The target was a DUF6894 domain-containing protein from Hyphomicrobiales.

Target sequence (residues unprefixed): MKRYYFDLYNGDGLVSDENGQLFESPEQARAEAIRILHDIARDEMPDRDLVKITLKMRDTGGTQVLEASLTLNAAWTA

Starting antibody Fv (heavy chain H:, light chain L:, each numbered sequentially): VH: QVQLQESGAEVMKPGASVKISCKATGYTFTDYYMEWMKQRPGGGLEYIGEIDPEDGDTYYNEKFKGKATFTADTSSNTAYMQLSSLTSEDSAVYYCARRSYTIDYWGQGTTLTVSS VL: DIELTQSPATLSVTPGDSVSLSCRASQSVTFGLHWYQQKSHEPPRLLIKYAKQLASGIPSRFSGSGSGTDFTLSINSVETEDFGMYFCGQRYYSLVTFGGGTKLEIK

Co-folded model of the target and the binder:
Amino acid sequence: MKRYYFDLYNGDGLVSDENGQLFESPEQARAEAIRILHDIARDEMPDRDLVKITLKMRDTGGTQVLEASLTLNAAWTA
Amino acid sequence: QVQLQESGAEVMKPGASVKISCKATGYTFTDYYMEWMKQRPGGGLEYIGEIDPEDGDTYYNEKFKGKATFTADTSSNTAYMQLSSLTSEDSAVYYCARRSYTIDYWGQGTTLTVSS
Amino acid sequence: DIELTQSPATLSVTPGDSVSLSCRASQSVTFGLHWYQQKSHEPPRLLIKYAKQLASGIPSRFSGSGSGTDFTLSINSVETEDFGMYFCGQRYYSLVTFGGGTKLEIK
């Protein structure tokens, strides 16, 4: 079991995770990070033409070990 | 126009079971978790747990394990919570609520009264 | 479990007053916490997400602040429609916990 921390960047600033979550493997932690990112993006995206949401995963030493981002850029072409 | 329509008020005797329904409209039912909350008189909110309608995966607050059971019917876009072995402590308003990361829409609530 | 302690339990004010409601967590919360409003005979609705971001459709007289364990909901110039219950809530792993609520009532 290892503890990982998730930080959120959603255009309104940084939201830090100071508690973290325990996972059996880095692969489980990565899967959870991507699921969280997807869920947060679903909350944010319906009303915007430009959205960038980034989730960064840190280990207990403070080292960033994963970065995942979703970007929506919608523009009228006519 | 997301709507969560819960089943009507229930009056039950101790020891019985009840099944509360929550019909979802206005969004893709399988894209969001469905959560359940209890609110007793005095206003406090307690989280019971949730179901992912996509695959039926569930999470229960330890306090409600053995008390509550969740199911979801994707053909009718309806989530269900069954409460078993009812006691007077189960008398409350029960809400379903939709979530992705945050809980953004709540049902109107189902009042359950358990009395002799 | 992360406990959330809200204060005061009741806050009596006149429309036009500005108020602050407190929520304290027993430990740091992931992505801050969220605020909900529950008017009489209605379900809760989301007001503030991630401690300080307004939910869709929420008037700008509402604001949130705080980090770590101490969080505040502020209402600038309370309107008559604002009376009711206010809850803070958070998720840690899959478990959601709520504060006990603050009742905002007319003086």

All structures and binding effects described here were predicted by computation rather than measured.

## Design 1

H:D31E+H:Y101R+L:Q53W altered three binding loops. In CDR-H1, H:D31 had formed a salt bridge with R42; in CDR-H3, H:Y101 had packed against helix residues I36, D39 and I40; and in CDR-L2, L:Q53 had hydrogen-bonded to N10 and touched D12.

The calculation strongly disfavored this design and found no reliable pose. Placing a charge against the isoleucines may have been costly, though no substitution was tested alone here.

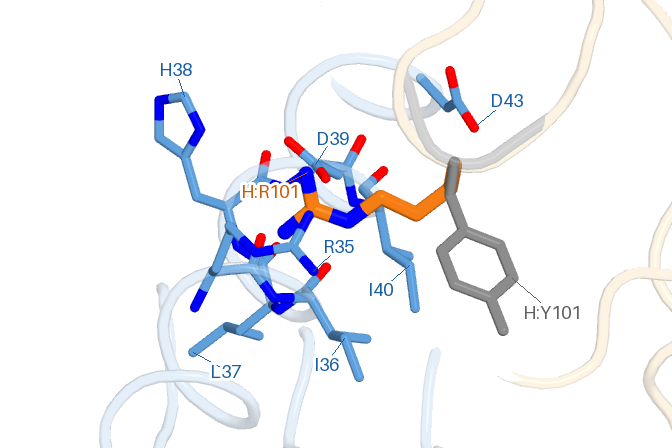
H:Y101R laid onto the earlier pose near I36, D39 and I40, with the old side chain gray, the new one orange and target residues blue. These views use one predicted model apiece and draw its polar contacts as dashes; some don't hold up in repeat predictions, and the text doesn't count them.

## Design 2

L:V29T changed a CDR-L1 valine that only grazed S16.

It was favored by the calculation and became the working design. The threonine brushed D17 and E18, while L:T30 lost its hydrogen bond to D17. These contacts did not explain the gain.

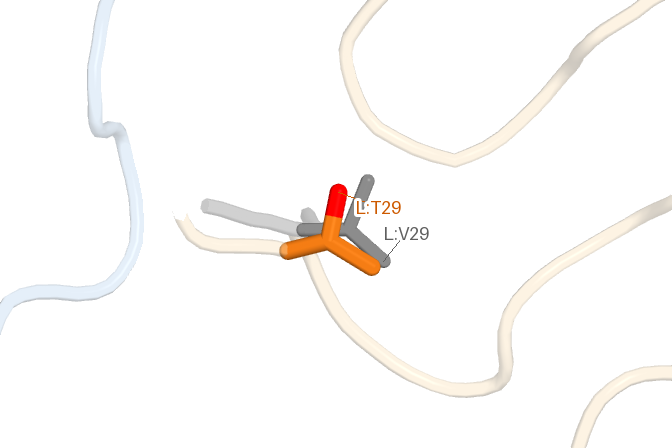
L:V29T, with no target residue close enough to draw.

## Design 3

In H:S100G+L:T29S+L:S94D, the outgoing H:S100 had rested on R42 and hydrogen-bonded to D43. L:T29 had only brushed the target, and L:S94, in CDR-L3, had no lasting contact.

Strongly favored by the calculation, this became the working design. H:G100 bonded to D43 through its backbone, H:Y101 gained a backbone hydrogen bond with D39, and H:Y32 gained one to the backbone of R42. L:S29 and L:D94 made little or no contact. Glycine may have let CDR-H3 settle against the helix, but its contribution was not isolated.

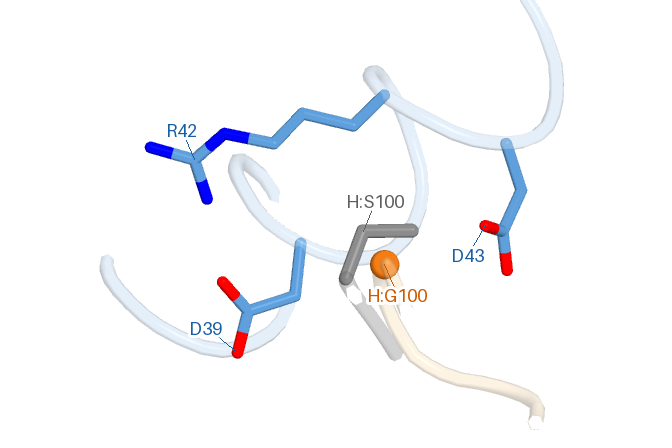
H:S100G beside D39, R42 and D43.

## Design 4

H:Y33M+L:T30N+L:Y50S replaced H:Y33, which lightly touched R35 and D39; L:T30, which packed against F6 and D17 and hydrogen-bonded to D17 and Q21; and L:Y50, which covered L8 and V15.

The combination was heavily disfavored, and no dependable pose emerged. Serine was probably too small to cover that hydrophobic patch, and asparagine may not have reproduced threonine's bonds.

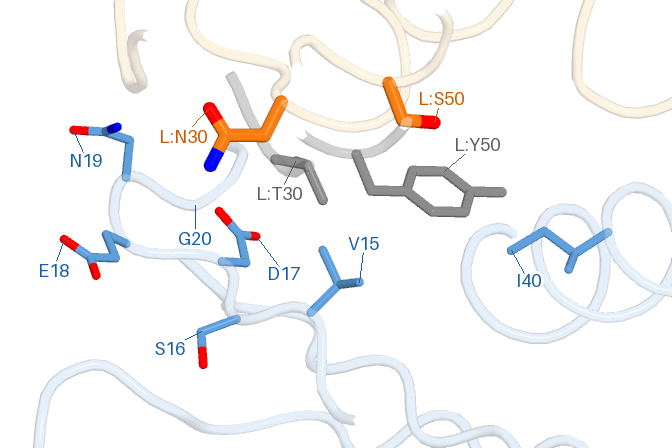
L:T30N and L:Y50S, with V15, D17 and I40 among the target residues shown.

## Design 5

Next came H:D104K+L:S29V+L:Y93R. H:D104 had sat near the like-charged D43, and L:S29 had grazed D17 and N19. L:Y93 had packed against Q21 and hydrogen-bonded to the backbone of L22.

The calculation disfavored the set. L:R93 kept the L22 bond, added one to Q21 and touched F23, while H:K104 and L:V29 barely reached the target. However, H:Y32 and H:G100 lost their bonds to the helix, which may have outweighed the gains.

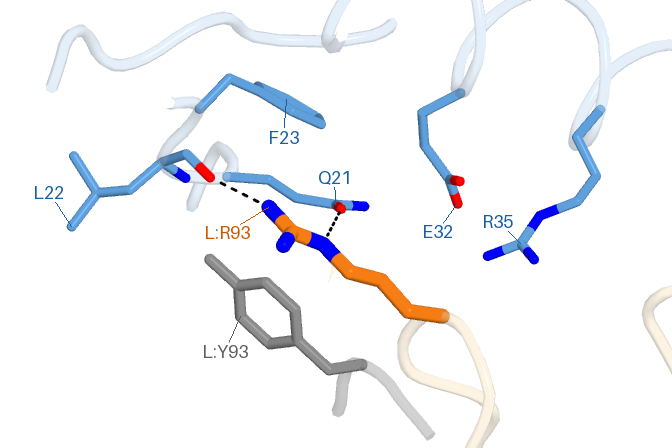
L:Y93R near Q21, L22 and F23.

## Design 6

L:F31Y added a hydroxyl to a CDR-L1 ring that nestled among F6, L8, V15, I36 and I40.

This design was disfavored. The tyrosine hydrogen-bonded to the backbone of F6 and retained L8 and V15, but no longer packed against F6, I36 or I40. One polar bond apparently did not repay the disturbed hydrophobic packing.

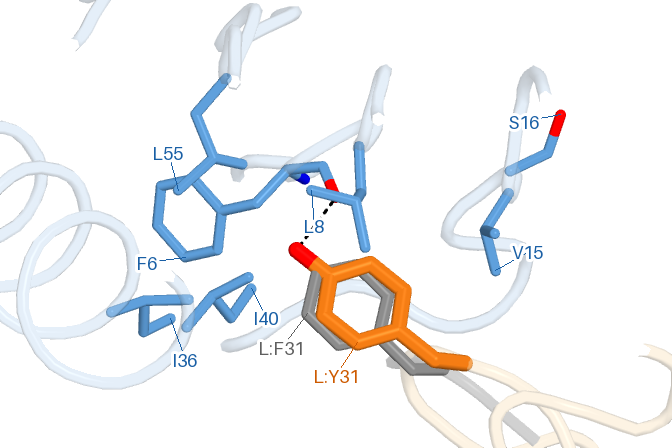
L:F31Y among F6, L8, V15, I36 and I40.

## Design 7

H:D31R+H:Y101K+L:Y93D reversed one charge and introduced two more. H:D31 had bonded to R42 through its backbone, H:Y101 had lain along I36, D39 and I40, and L:Y93 had contacted Q21 and L22.

The design was disfavored by a wide margin. The pose shifted, with H:R31 pairing with D49, H:K101 with D12 and L:D93 with R35. The new salt bridges seemed a poor substitute for the tyrosines' packing, and L:D93 also lay near the like-charged D39.

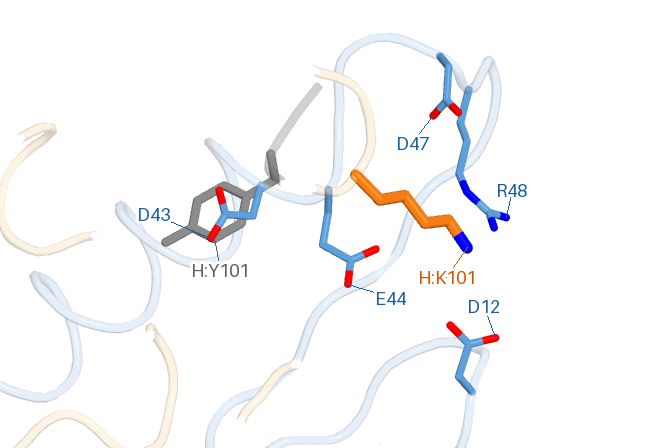
H:Y101K near D12, D43 and E44, with the old binder laid onto the new pose.

## Design 8

H:D104K+L:S28N+L:F31I replaced the aspartate near D43, a CDR-L1 serine that hydrogen-bonded to N19, and the phenylalanine in the hydrophobic patch.

The calculation favored it, making it the working design. L:I31 packed against only L8 and V15, but L:Y50 now reached I40. L:N28 held N19 through its backbone, and L:T30 gained backbone-mediated bonds to D17 and E18, although CDR-H3 lost some of its own. H:K104 had no persistent contact.

The smaller, still nonpolar isoleucine may have let CDR-L1 sit closer, and removing the aspartate may have eased repulsion. Neither was isolated, and H:D104K had also appeared in the disfavored design 5.

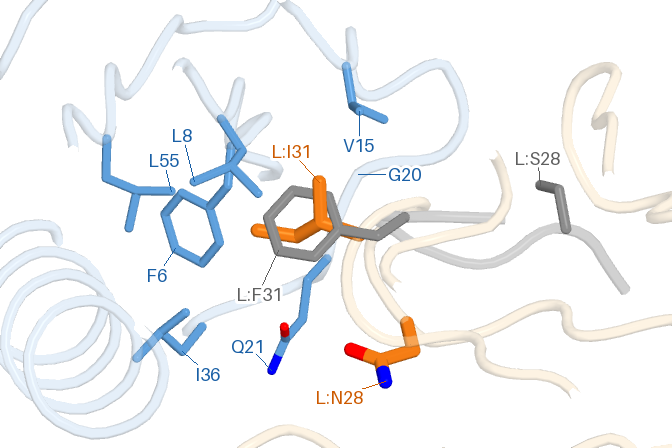
L:F31I and L:S28N, with L8, V15, G20 and Q21 among the target residues shown.

## Design 9

Before H:Y101I+L:Q53L+L:Y92S, H:Y101 had packed along the helix, L:Q53 had hydrogen-bonded to N10 and touched V15, and L:Y92 had rested on Q21.

The calculation strongly disfavored the result, leaving no trustworthy pose. Losing two rings and a polar bond probably removed too much of the interface; nonpolar character at H:101 was not enough in this combination.

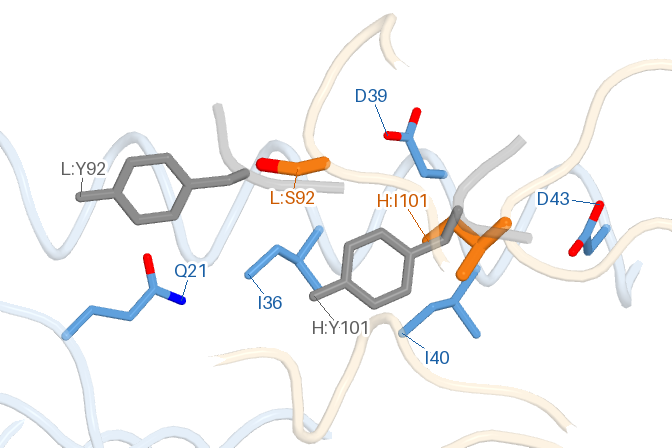
H:Y101I and L:Y92S, shown with Q21, I36, D39, I40 and D43.

## Design 10

L:I31T+L:K49Y+L:Y50I changed L:I31, which lay on L8 and V15, and framework residue L:K49, which formed a salt bridge with E44. The third residue, L:Y50, had packed against L8, I40 and E44 and hydrogen-bonded to E44.

This too was sharply disfavored, with the pose left uncertain. The substitutions removed the charge and hydroxyl that held E44 and put a polar group at the hydrophobic patch, and either could have contributed.

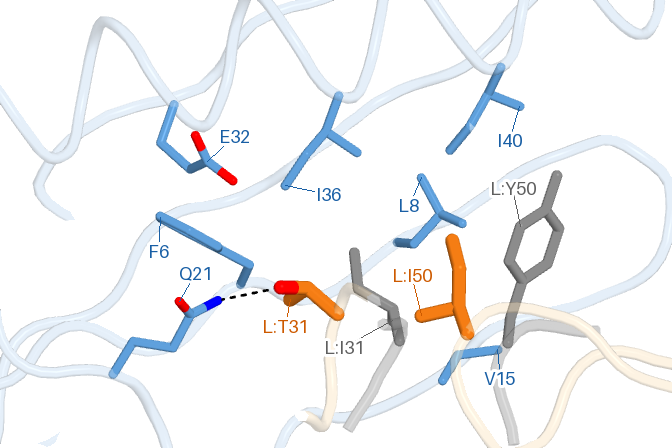
L:Y50I and L:I31T near L8, V15, I36 and I40.

## Design 11

H:G100S+L:S29V+L:I31F restored three starting residues. H:G100 had only skimmed D39 and D43, L:S29 had grazed F6, D17, G20 and Q21, and L:I31 had packed against L8 and V15.

The reversion was strongly disfavored and gave no convincing pose. Each restored residue was larger, so crowding was plausible, but all three had been accommodated in the starting design, suggesting that their fit depended on the other substitutions.

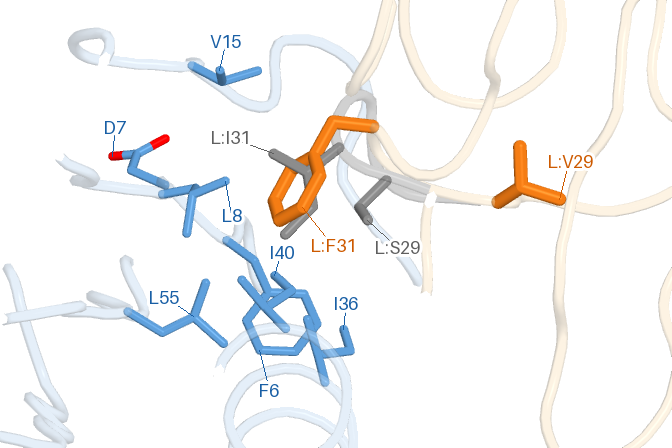
L:I31F and L:S29V, shown with F6, L8, V15, I36 and I40.

## Design 12

L:N28S+L:S29V+L:Y93G replaced L:N28, whose backbone bonded to N19; the lightly engaged L:S29; and L:Y93, which by now packed against F23, Q28 and E32.

The calculation came out heavily against it. L:S28 merely packed against N19, L:V29 grazed Q21, and L:G93 offered just a backbone bond to E32. L:T30 lost its bonds to D17 and E18. Both the missing ring and the loosened CDR-L1 were likely costs.

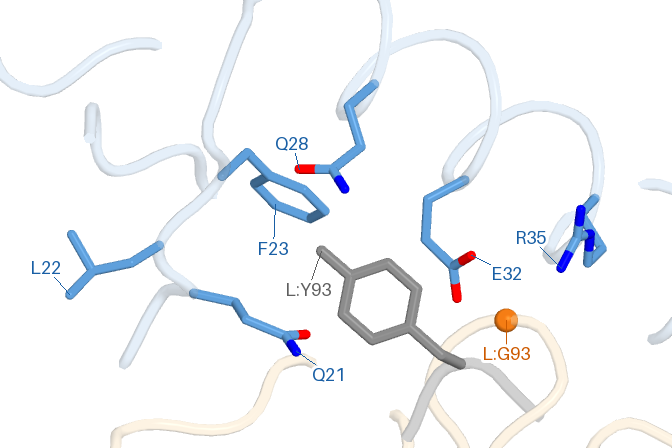
L:Y93G near F23, Q28 and E32.

## Design 13

With H:Y32V+L:S29W+L:Y93D, the departing residues were H:Y32, which packed against R42 and bonded to its backbone, the small L:S29, and L:Y93 on F23, Q28 and E32.

The design was strongly disfavored. L:W29 packed widely, including against F6, F23 and I36, but L:T30 lost its hold on D17. H:V32 touched R42 without the hydrogen bond, and L:D93 paired with R35 while approaching the like-charged E32. The bulky tryptophan may have displaced its own loop.

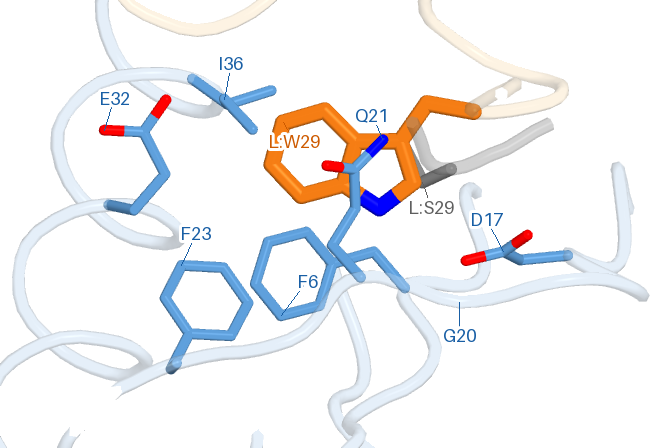
L:S29W among F6, D17, Q21, F23 and I36.

## Design 14

H:T102K+L:R91L+L:Y92S altered both CDR3 loops. H:T102 had hydrogen-bonded to D43 through side chain and backbone, L:R91 had barely reached D39, and L:Y92 had rested on Q21.

The calculation disfavored this by a large margin. H:K102 formed salt bridges with D43 and E44, but L:L91 and L:S92 made no stable contacts. H:R99 lost its salt bridge with D39, and CDR-L1's bonds rearranged. Those losses may have outweighed the new charge pairs.

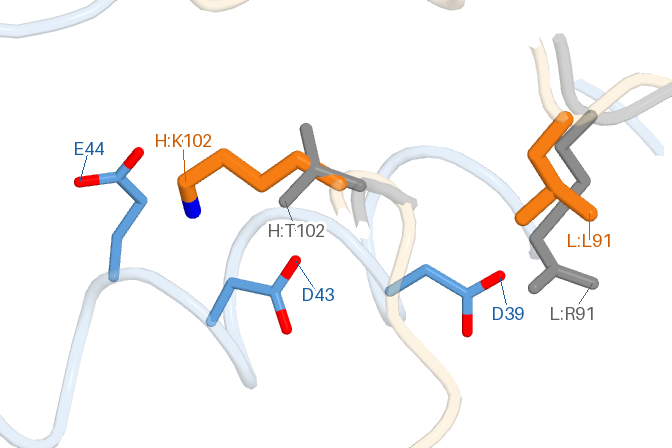
H:T102K and L:R91L, shown with D39, D43 and E44.

## Design 15

H:D31E lengthened an acidic side chain that now barely touched R42.

The calculation was essentially indifferent, and the working design stayed. Glutamate also only grazed R42, suggesting that this substitution had not been the main problem in design 1.

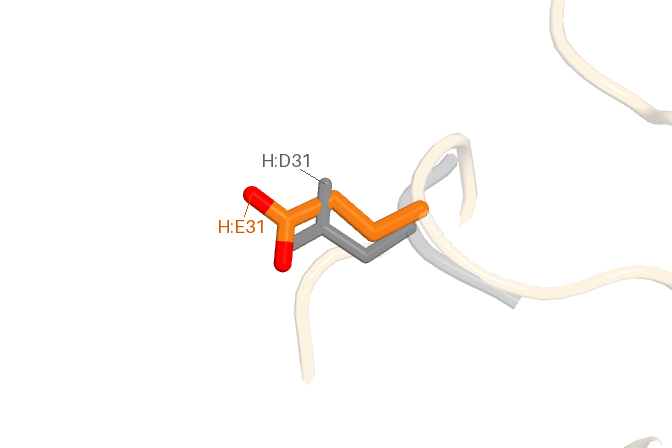
H:D31E, with no target residue close enough to draw.

## What the predictions favored

Design 8 was the best overall, strongly favored over the start and with a confidently predicted interface. It carried H:S100G+H:D104K+L:S28N+L:V29S+L:F31I+L:S94D.

Final sequence: VH: QVQLQESGAEVMKPGASVKISCKATGYTFTDYYMEWMKQRPGGGLEYIGEIDPEDGDTYYNEKFKGKATFTADTSSNTAYMQLSSLTSEDSAVYYCARRGYTIKYWGQGTTLTVSS VL: DIELTQSPATLSVTPGDSVSLSCRASQNSTIGLHWYQQKSHEPPRLLIKYAKQLASGIPSRFSGSGSGTDFTLSINSVETEDFGMYFCGQRYYDLVTFGGGTKLEIK

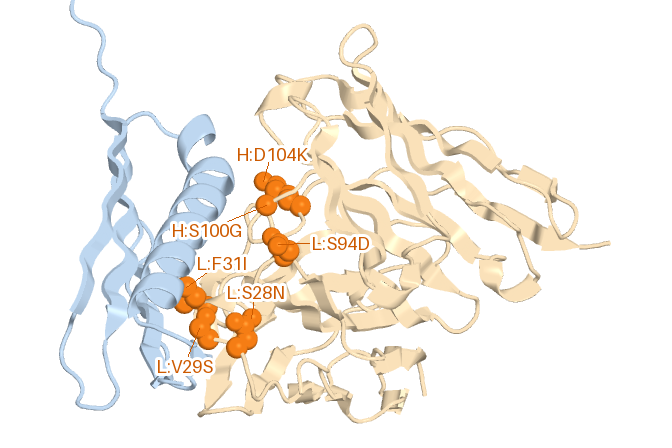
The final complex, with the target pale blue, the binder pale orange and side chains that differ from the start as orange spheres.

Along the target's helix, the predictions favored tyrosine at H:101 against I36 and I40, tyrosine at H:32 on R42, threonine at H:102 bonding to D43, and glycine at H:100. Complementary charges joined H:R99 to D39, L:K49 to E44 and L:D94 to R35.

At the L8 and V15 patch, they favored a nonpolar L:31, with isoleucine in the best design, and tyrosine at L:50 spanning L8, I40 and E44. The loop from D17 to N19 was held by hydrogen bonds from L:T30 and the CDR-L1 backbone, with a small polar residue preferred at L:29. Tyrosines at L:92 and L:93 covered Q21 and F23.

The predictions argued against adding a hydroxyl at L:31, enlarging L:29, or trading the packing tyrosines for small or charged residues, even when new salt bridges formed. Most of these preferences came from combined substitutions, so they were firmer for the sets than for any single position.